# Fitting a nanobody to thymidylate kinase, one variant at a time

The target is thymidylate kinase from Bacillaceae, an enzyme that adds a phosphate to dTMP on the way to making DNA building blocks. The binder is a nanobody of 113 residues. Every structure and every change in binding described here comes from computation, not from a laboratory measurement.

Target sequence: MIIIALEGLDKSGKKSQADKLHEALYERGYNVEQSEFHRYDTPTGGLIRQFLDGEYNPGQLAIECIMAADKYAQLNWFEELAEKLDVLILDRYLVSQLVYSTANGVDIDFTANLLDRMPEPNFQIFLDIEPEESMKRKGKHGENDKYESDKELLTRARDLYLRYMKLEEEDGNAMILDGTLAVEELHQQILERTLSLLTESKGE

Starting nanobody: EVQLVESGGGVVQPGGSLRLSCVASRITVENRSMAWYRQTPGNQRDWLATIKNNDFTNYADSVKGRFTVSRDNAKNTVYLQMNSLRPEDTALYYCRDRLTGYWGQGTLVTVSS

This is the structural model for those sequences.
Amino acid sequence: MIIIALEGLDKSGKKSQADKLHEALYERGYNVEQSEFHRYDTPTGGLIRQFLDGEYNPGQLAIECIMAADKYAQLNWFEELAEKLDVLILDRYLVSQLVYSTANGVDIDFTANLLDRMPEPNFQIFLDIEPEESMKRKGKHGENDKYESDKELLTRARDLYLRYMKLEEEDGNAMILDGTLAVEELHQQILERTLSLLTESKGE
Amino acid sequence: EVQLVESGGGVVQPGGSLRLSCVASRITVENRSMAWYRQTPGNQRDWLATIKNNDFTNYADSVKGRFTVSRDNAKNTVYLQMNSLRPEDTALYYCRDRLTGYWGQGTLVTVSS
């Protein structure tokens, strides 16, 4: 099973691209599943939703631990999927937490040590947009949460994403895409890279 | 704070061997993907090898079959074994923790006839 993580600010098109990639791989006969972090339908995910909505304020270190626990709660499910799937597509994964925790002033060593026993993604796709674009479009679906309404936080998060993803792209482990490009153009680039990864896994 | 300290660089003749070490503090090397890079003056850092937290290894074509990455979890250390060294392998060699993006300070390898 290969894990592909879609990363970026909200409204960068992660959901649209996950859906298109899923459909295209399914039509080609691959076993594919998609999911997201956080798992808001779980007890740990429920606490995270309350935090983002401003209803639960345990402090940033506590919420980072709960966010890590929410990921670790999925390890058994990942093991089950690894026996069934060719591809798991994740809307946000490890880098999302590293980026936002650092943008909130948490030492990256703390967050990295929390997360370092999660399985690594095989490839990451960063859909880059400006913070202003993220904030405007989110309001159409209701009120923005605690993170989505903080322009200074989103500016720091985008800068951290770019720094991290540029190094990963140089190593062939990530792809940085302009999230304002046409949906189909983005999809074709993502699909081409994903099919290349699947061919390398099968043929070599 | 996380620190990565490279050592084992030096001067060696073509065809020789060196083993580089990267000692880590405040992280558990067993749980991390660690990578080796090299840089010559005026050039970008070139990726050489990665050892994943599941012990899978991967190599750049330029070093495949000559270089071997490994780790000793008891010493919290990553190694780069470099064999059949060539003058073009002369560079500053770095280790990196991929999860945090931290670099070491580098260790100089000089391959000269």

Numbering runs sequentially along each chain, without an antibody numbering scheme.

The site on the target combines helices with nearby loops. Its helices offer a greasy patch around Leu98, Ala112 and Leu167, along with acidic residues including Asp116, Glu168 and Asp171. A loop running from Arg117 to Asn122 lies alongside.

In the starting model, the nanobody's CDR1 places Arg32 against the target's Asp116 and Asn113. CDR3 supplies Arg96 and Arg98, which form salt bridges with acidic residues, and Leu99, which sits in the greasy patch. CDR2 makes only slight contact.

Each variant below is compared with the parent sequence, meaning the best design so far.

## 1. Asn31 and Arg96

Does the variant with leucine in place of Asn31 (CDR1) and alanine in place of Arg96 (CDR3) hold the target more tightly? Seemingly not; its predicted grip loosens greatly, and the parent sequence stays. In the parent, Asn31 rests against the target's Asp116, while Arg96 packs on Leu167 and forms salt bridges with Glu168 and Asp171. The model finds no reliable placement for the variant, so its new contacts can't be read. Alanine has no charge to offer those acids, which may be part of the problem.

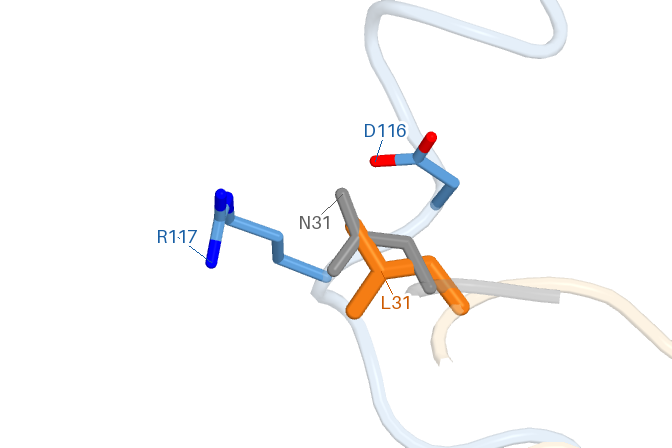
Leucine in place of Asn31, near the target's Asp116 and Arg117, with the old side chain in gray, the new one in orange and target residues in blue. Throughout, dashed lines are the polar contacts of just the one model drawn; the text follows the consensus of the predictions, so the two can differ.

## 2. Arg26 and Arg32

Do tyrosine in place of Arg26 and glutamate in place of Arg32, both in CDR1, do anything to binding? Yes, they are predicted to weaken it severely, so the parent sequence is kept. Arg26 uses its backbone to hydrogen-bond the target's Asn113. Arg32 packs on Ala112 and Asp116, hydrogen-bonds Asn113 and forms a salt bridge with Asp116. No dependable pose emerges for the variant. A likely reason is charge: glutamate would repel Asp116 where arginine attracts it.

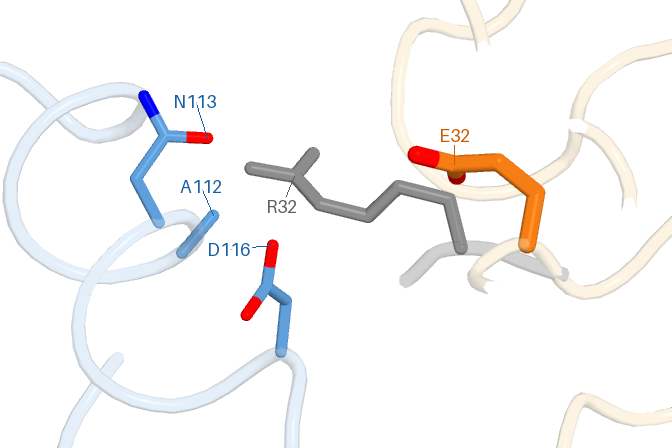
Glutamate in place of Arg32, near the target's Ala112, Asn113 and Asp116.

## 3. Asn53 and Leu99

Compare the parent sequence with the variant carrying alanine in place of Asn53 (CDR2) and valine in place of Leu99 (CDR3): which binds more tightly? The parent does, by a wide predicted margin, and it remains the reference. Asn53 only grazes Asp116, Met118 and Glu120, whereas Leu99 packs on Leu98, Ala112 and Asp116. The variant's position is too uncertain to interpret. Valine is smaller than leucine and may fill the greasy patch less well, though the two mutations can't be separated.

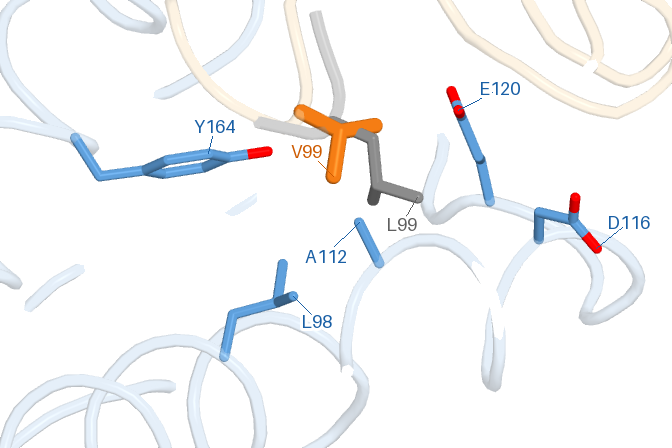
Valine in place of Leu99, near the target's Leu98, Ala112, Asp116, Glu120 and Tyr164.

## 4. Asn31 and Leu99

Do lysine in place of Asn31 and proline in place of Leu99 favour binding or disfavour it? They disfavour it, according to the prediction, and the parent sequence stands. Here the model does give a readable pose. Lys31 leaves Asp116 and lies against Arg117, while Pro99 keeps only slight contact with the patch Leu99 had filled. Arg26 loses its backbone hydrogen bond to Asn113. CDR2 gains some contacts with Met118 and Glu120, but they don't appear to compensate. Two positive charges side by side, Lys31 and Arg117, probably don't help.

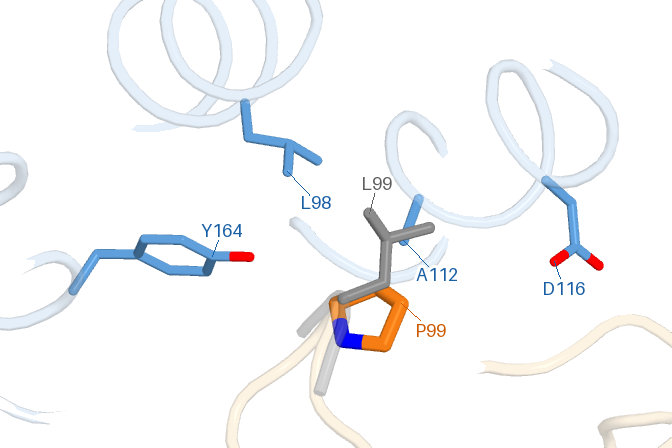
Proline in place of Leu99, near the target's Leu98, Ala112, Asp116 and Tyr164.

## 5. Arg32 and Thr100

Suppose a colleague asks whether histidine in place of Arg32 (CDR1) and lysine in place of Thr100 (CDR3) make a better binder than the parent. No, the variant is predicted to be a much poorer one, and it is dropped. Arg32 has its salt bridge with Asp116 to lose; Thr100 packs on the target's Ile108. The model can't place the variant with confidence. Histidine is shorter than arginine and often uncharged, so it is probably a weaker partner for Asp116.

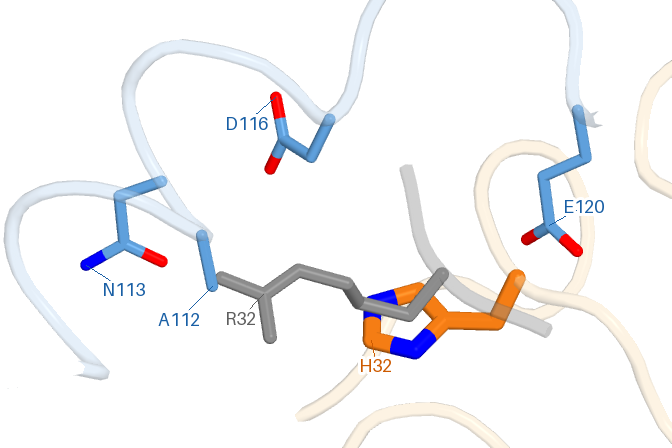
Histidine in place of Arg32, near the target's Ala112, Asn113, Asp116 and Glu120.

## 6. Ser33 and Tyr102

After glutamate replaces Ser33 (CDR1) and asparagine replaces Tyr102 (CDR3), how well does this nanobody bind? Probably far less well than before, so the parent sequence carries on. Ser33 hydrogen-bonds the target's Glu120. Tyr102 packs on Ile108 and Asp109, and also hydrogen-bonds Asp109. The variant yields no trustworthy interface. Glutamate at 33 would bring a negative charge towards Glu120, a plausible source of repulsion.

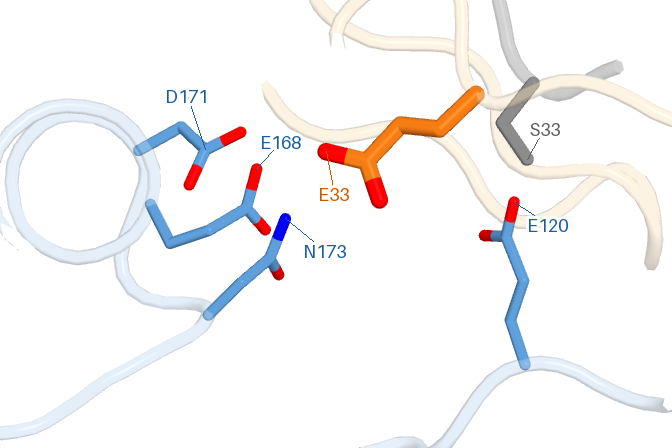
Glutamate in place of Ser33, near the target's Glu120, Glu168, Asp171 and Asn173.

## 7. Ser33 and Leu99

Does the variant with tyrosine in place of Ser33 and alanine in place of Leu99 grip the target more tightly? Seemingly not; the predicted loss is large, and the parent is retained. The parent's Ser33 bonds to Glu120, and its Leu99 fills the patch formed by Leu98, Ala112 and Asp116. What replaces those contacts is unclear, because the model isn't sure where the variant sits. Alanine's small side chain probably leaves much of the patch uncovered.

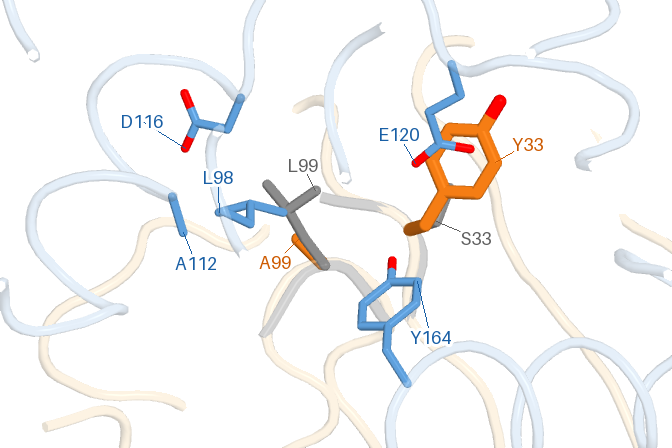
Alanine in place of Leu99 and tyrosine in place of Ser33, laid onto the earlier design's pose, near the target's Leu98, Ala112, Asp116, Glu120 and Tyr164.

## 8. Leu99 and Tyr102

Do valine in place of Leu99 and phenylalanine in place of Tyr102, both in CDR3, change binding at all? Yes, they are predicted to weaken it heavily, and the parent sequence remains. Phenylalanine keeps tyrosine's aromatic ring but lacks its hydroxyl group, so it can't reproduce the side chain's hydrogen bond to Asp109. That may contribute, as may the smaller valine. With no settled pose, the model can't divide the blame.

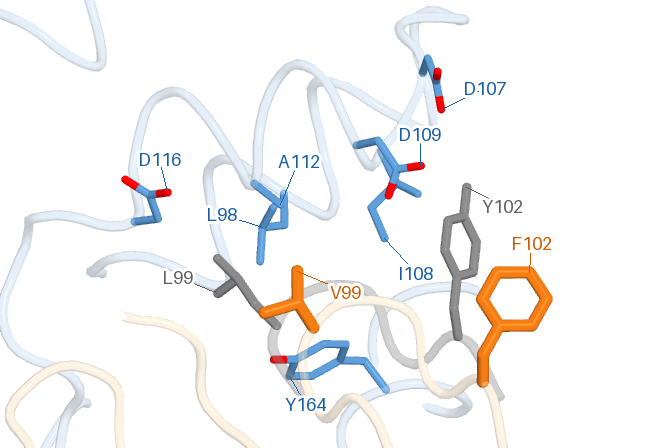
Valine in place of Leu99 and phenylalanine in place of Tyr102, near the target's Leu98, Asp107, Ile108, Asp109, Ala112, Asp116 and Tyr164.

## 9. Lys52 and Asn53

Compare the parent sequence with the variant carrying arginine in place of Lys52 and lysine in place of Asn53, both in CDR2: which binds more tightly? The variant does, by prediction, and it becomes the new parent sequence. Lys52 had only brushed Glu120; Arg52 hydrogen-bonds Asn173. Asn53 had made slight contact, while the side chain of Lys53 hydrogen-bonds the backbone of Asp116 and Met118 and packs on Glu120. Longer, positively charged side chains seem to suit this acidic edge, though the pair was tested together.

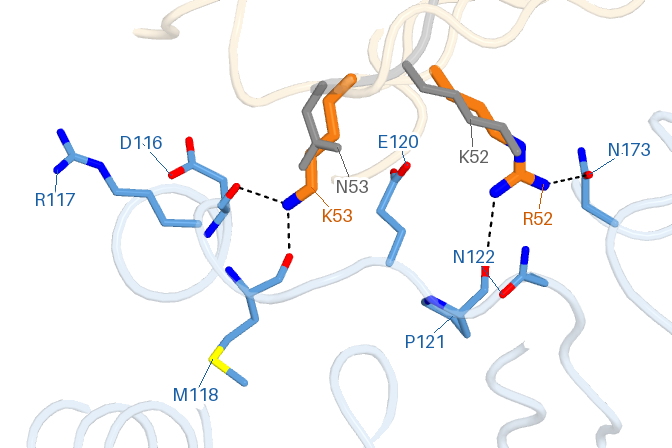
Lysine in place of Asn53 and arginine in place of Lys52, near the target's Asp116, Arg117, Met118, Glu120, Pro121, Asn122 and Asn173.

## 10. Arg26 and Arg32

Do glycine in place of Arg26 and serine in place of Arg32, both in CDR1, favour binding or disfavour it? They strongly disfavour it, the model suggests, so the parent with Arg52 and Lys53 continues. Arg32 still packs on Ala112 and Asp116 in that parent, with its hydrogen bond to Asn113 and salt bridge to Asp116. The variant has no well-defined pose. Serine is small and uncharged, so it can't replace the salt bridge, which probably matters here.

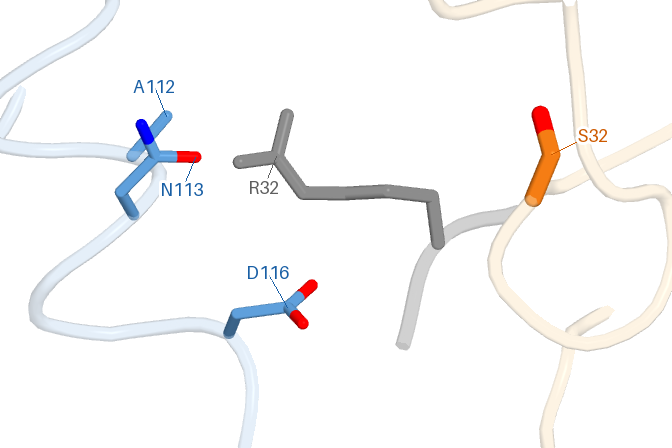
Serine in place of Arg32, near the target's Ala112, Asn113 and Asp116.

## 11. Ser33 and Asn58

Is the version with glycine in place of Ser33 (CDR1) and lysine in place of Asn58 (CDR2) a better binder than the parent? Yes, it is predicted to be better, and both mutations are carried forward. Gly33 gives up the hydrogen bond to Glu120. Asn58 had no steady contact, but the side chain of Lys58 hydrogen-bonds Asn173 and the backbone of Asp171. Nearby, Arg52 gains a salt bridge with Glu204, while Arg96 loses its one with Asp171. Lysine's greater reach is a likely benefit, although neither mutation was tested alone.

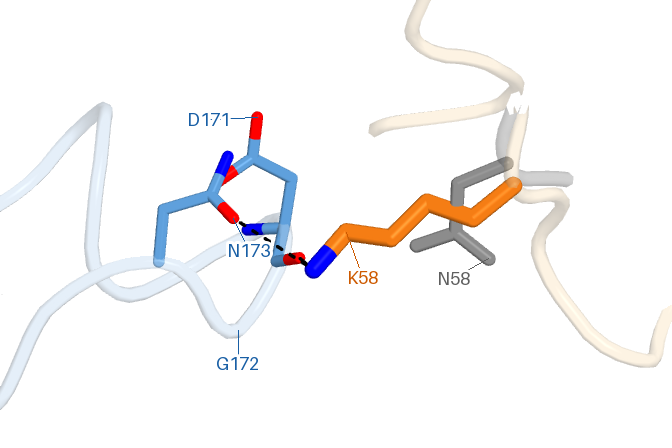
Lysine in place of Asn58, near the target's Asp171, Gly172 and Asn173.

## 12. Asn31 and Gly33

After tyrosine replaces Asn31 and serine returns in place of Gly33, both in CDR1, how well does the nanobody bind? Probably less well than before, so the parent sequence stays. Tyr31 packs on Asp116 and Arg117, just as Asn31 did, and Ser33 regains its hydrogen bond to Glu120. Meanwhile, Arg52 loses its packing on Glu120 and its salt bridge with Glu204, and Lys53 loses a backbone hydrogen bond to Glu120. Those CDR2 losses may outweigh the regained bond.

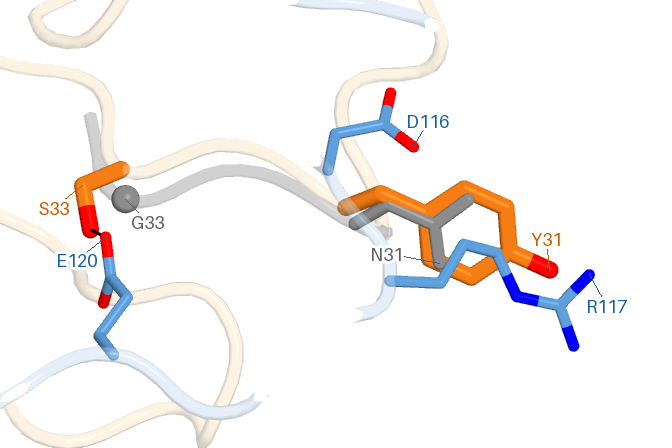
Tyrosine in place of Asn31 and serine in place of Gly33, near the target's Asp116, Arg117 and Glu120.

## 13. Glu30 and Gly101

Does the variant with arginine in place of Glu30 (CDR1) and threonine in place of Gly101 (CDR3) hold on more tightly? Seemingly not; its predicted grip stays similar, and the parent is kept. Position 30 has no steady contact with either residue. Thr101 newly packs on Tyr164 and Leu167, and Gly33 gains a backbone hydrogen bond to Glu120. The contacts don't explain why these additions bring no predicted benefit.

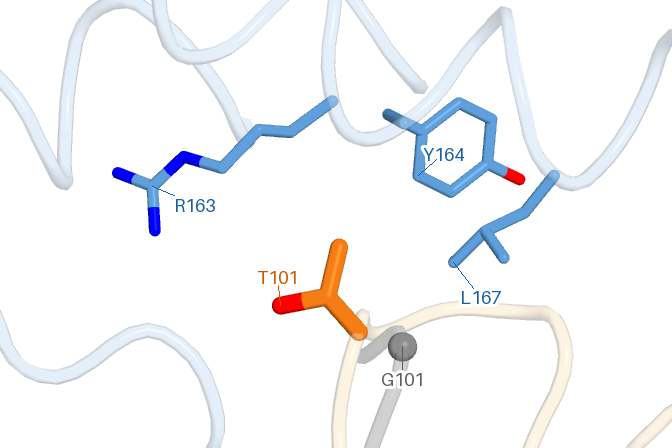
Threonine in place of Gly101, near the target's Arg163, Tyr164 and Leu167.

## 14. Asn31 and Asn54

Do tyrosine in place of Asn31 (CDR1) and aspartate in place of Asn54 (CDR2) do anything to binding? Not really; the prediction is neutral, and the parent sequence stays. Tyr31 again packs on Asp116 and Arg117. Position 54 swaps a slight touch on Glu204 for one on Glu120. Three bonds vanish from the model: the backbone hydrogen bonds from Arg26 to Asn113 and from Arg98 to Tyr164, and the salt bridge from Arg52 to Glu204. Why this costs so little isn't clear from the contacts.

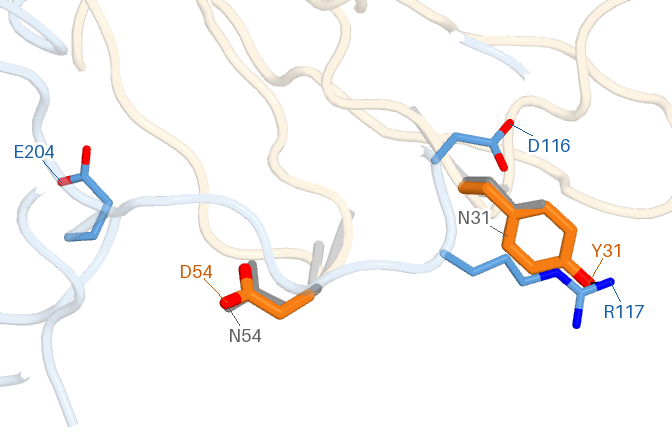
Tyrosine in place of Asn31 and aspartate in place of Asn54, near the target's Asp116, Arg117 and Glu204.

## 15. Asn31 and Phe56

Compare the parent sequence with the variant carrying tyrosine in place of Asn31 and serine in place of Phe56 (CDR2): which binds more tightly? Neither; they look equivalent in the prediction, and the parent is retained. Tyr31 keeps the same neighbours. Phe56 packs on Glu204, and Ser56 loses that contact. Arg52 exchanges its salt bridge with Glu204 for a hydrogen bond to Asn173, while Lys58 loses its own bond to Asn173. This trade may be why the balance barely moves.

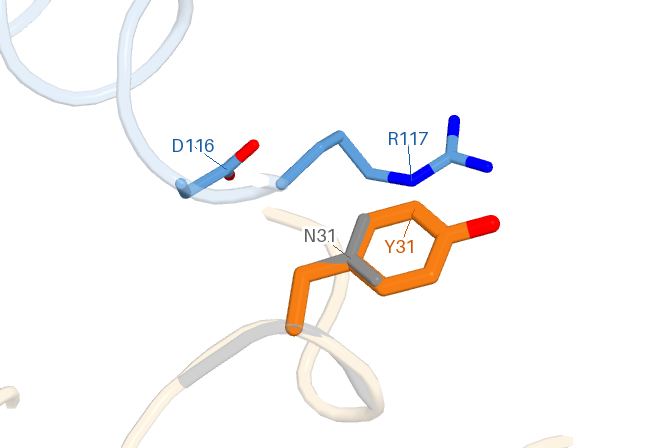
Tyrosine in place of Asn31, near the target's Asp116 and Arg117.

## 16. Arg32 and Arg98

Do glycine in place of Arg32 (CDR1) and lysine in place of Arg98 (CDR3) favour binding or disfavour it? They are predicted to disfavour it strongly, leaving the parent in place. Gly32 has no steady contact. Lys98 keeps a salt bridge with Asp171 but not those with Glu120 and Glu168. The whole nanobody shifts, and Val2 and Arg26 lose their contacts with Asp109 and Asn113. Glycine has no side chain to hold Asp116, which probably contributes.

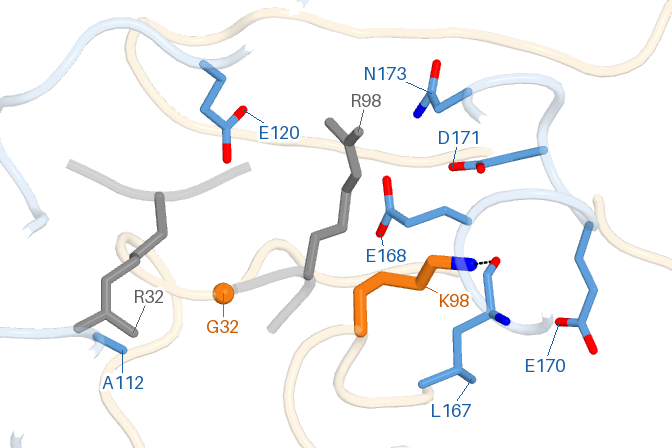
Lysine in place of Arg98 and glycine in place of Arg32, near the target's Ala112, Glu120, Leu167, Glu168, Glu170, Asp171 and Asn173.

## 17. Arg32 and Arg96

Would serine in place of Arg32 and tyrosine in place of Arg96 (CDR3) give a better binder than the parent? No, a much poorer one by prediction, and the parent sequence stands. Ser32 makes no steady contact. Tyr96 still packs on Leu167 but can't form arginine's salt bridge with Glu168. The pose moves again, and although Arg52 picks up salt bridges with Glu168 and Asp171, they don't seem to make up the difference. Losing two positive charges from an acidic site is a reasonable suspect.

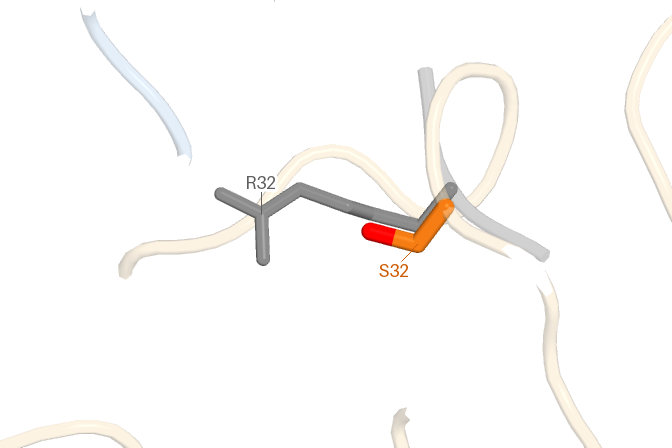
Serine in place of Arg32, with the old binder laid onto the new pose and no target residue close enough to be drawn.

## The best design

The best design overall is the parent sequence left standing after the last variant. It differs from the start by Gly33, Arg52, Lys53 and Lys58, and its predicted binding is far better.

Final nanobody: EVQLVESGGGVVQPGGSLRLSCVASRITVENRGMAWYRQTPGNQRDWLATIRKNDFTKYADSVKGRFTVSRDNAKNTVYLQMNSLRPEDTALYYCRDRLTGYWGQGTLVTVSS

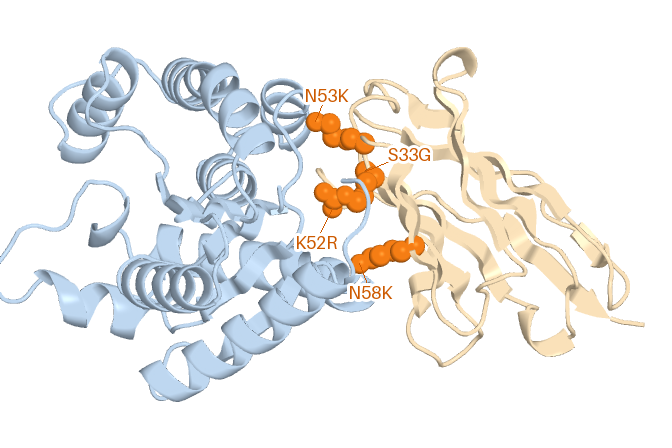
The whole final complex, with the target in pale blue, the binder in pale orange and the side chains that differ from the start as orange spheres.

## What this target wants from a binder

The predictions favor positive charge facing the target's acidic residues. Arg32 looks central: glutamate, histidine, serine and glycine there all came with large predicted losses, though always beside a second mutation. Arg96 and Arg98 also seem worth keeping, with the same caveat. In CDR2, long basic side chains at 52, 53 and 58 accompany both predicted gains.

The greasy patch favors leucine at 99; valine, alanine and proline all appeared in weaker variants. Tyr102, with both its ring and its hydroxyl group, is the safer choice beside Ile108 and Asp109. Arg26 and Thr100 are also best left alone, on thinner evidence.

Position 33 seems to suit a small residue. Glycine is in the best design, while glutamate and tyrosine appeared in much weaker variants. Position 31 accepts tyrosine without clear gain, and the changes tried at 30, 54, 56 and 101 look neutral.

Above all, avoid placing negative charge against Asp116 or Glu120, trimming Leu99, or giving up the arginines that face the acidic helices.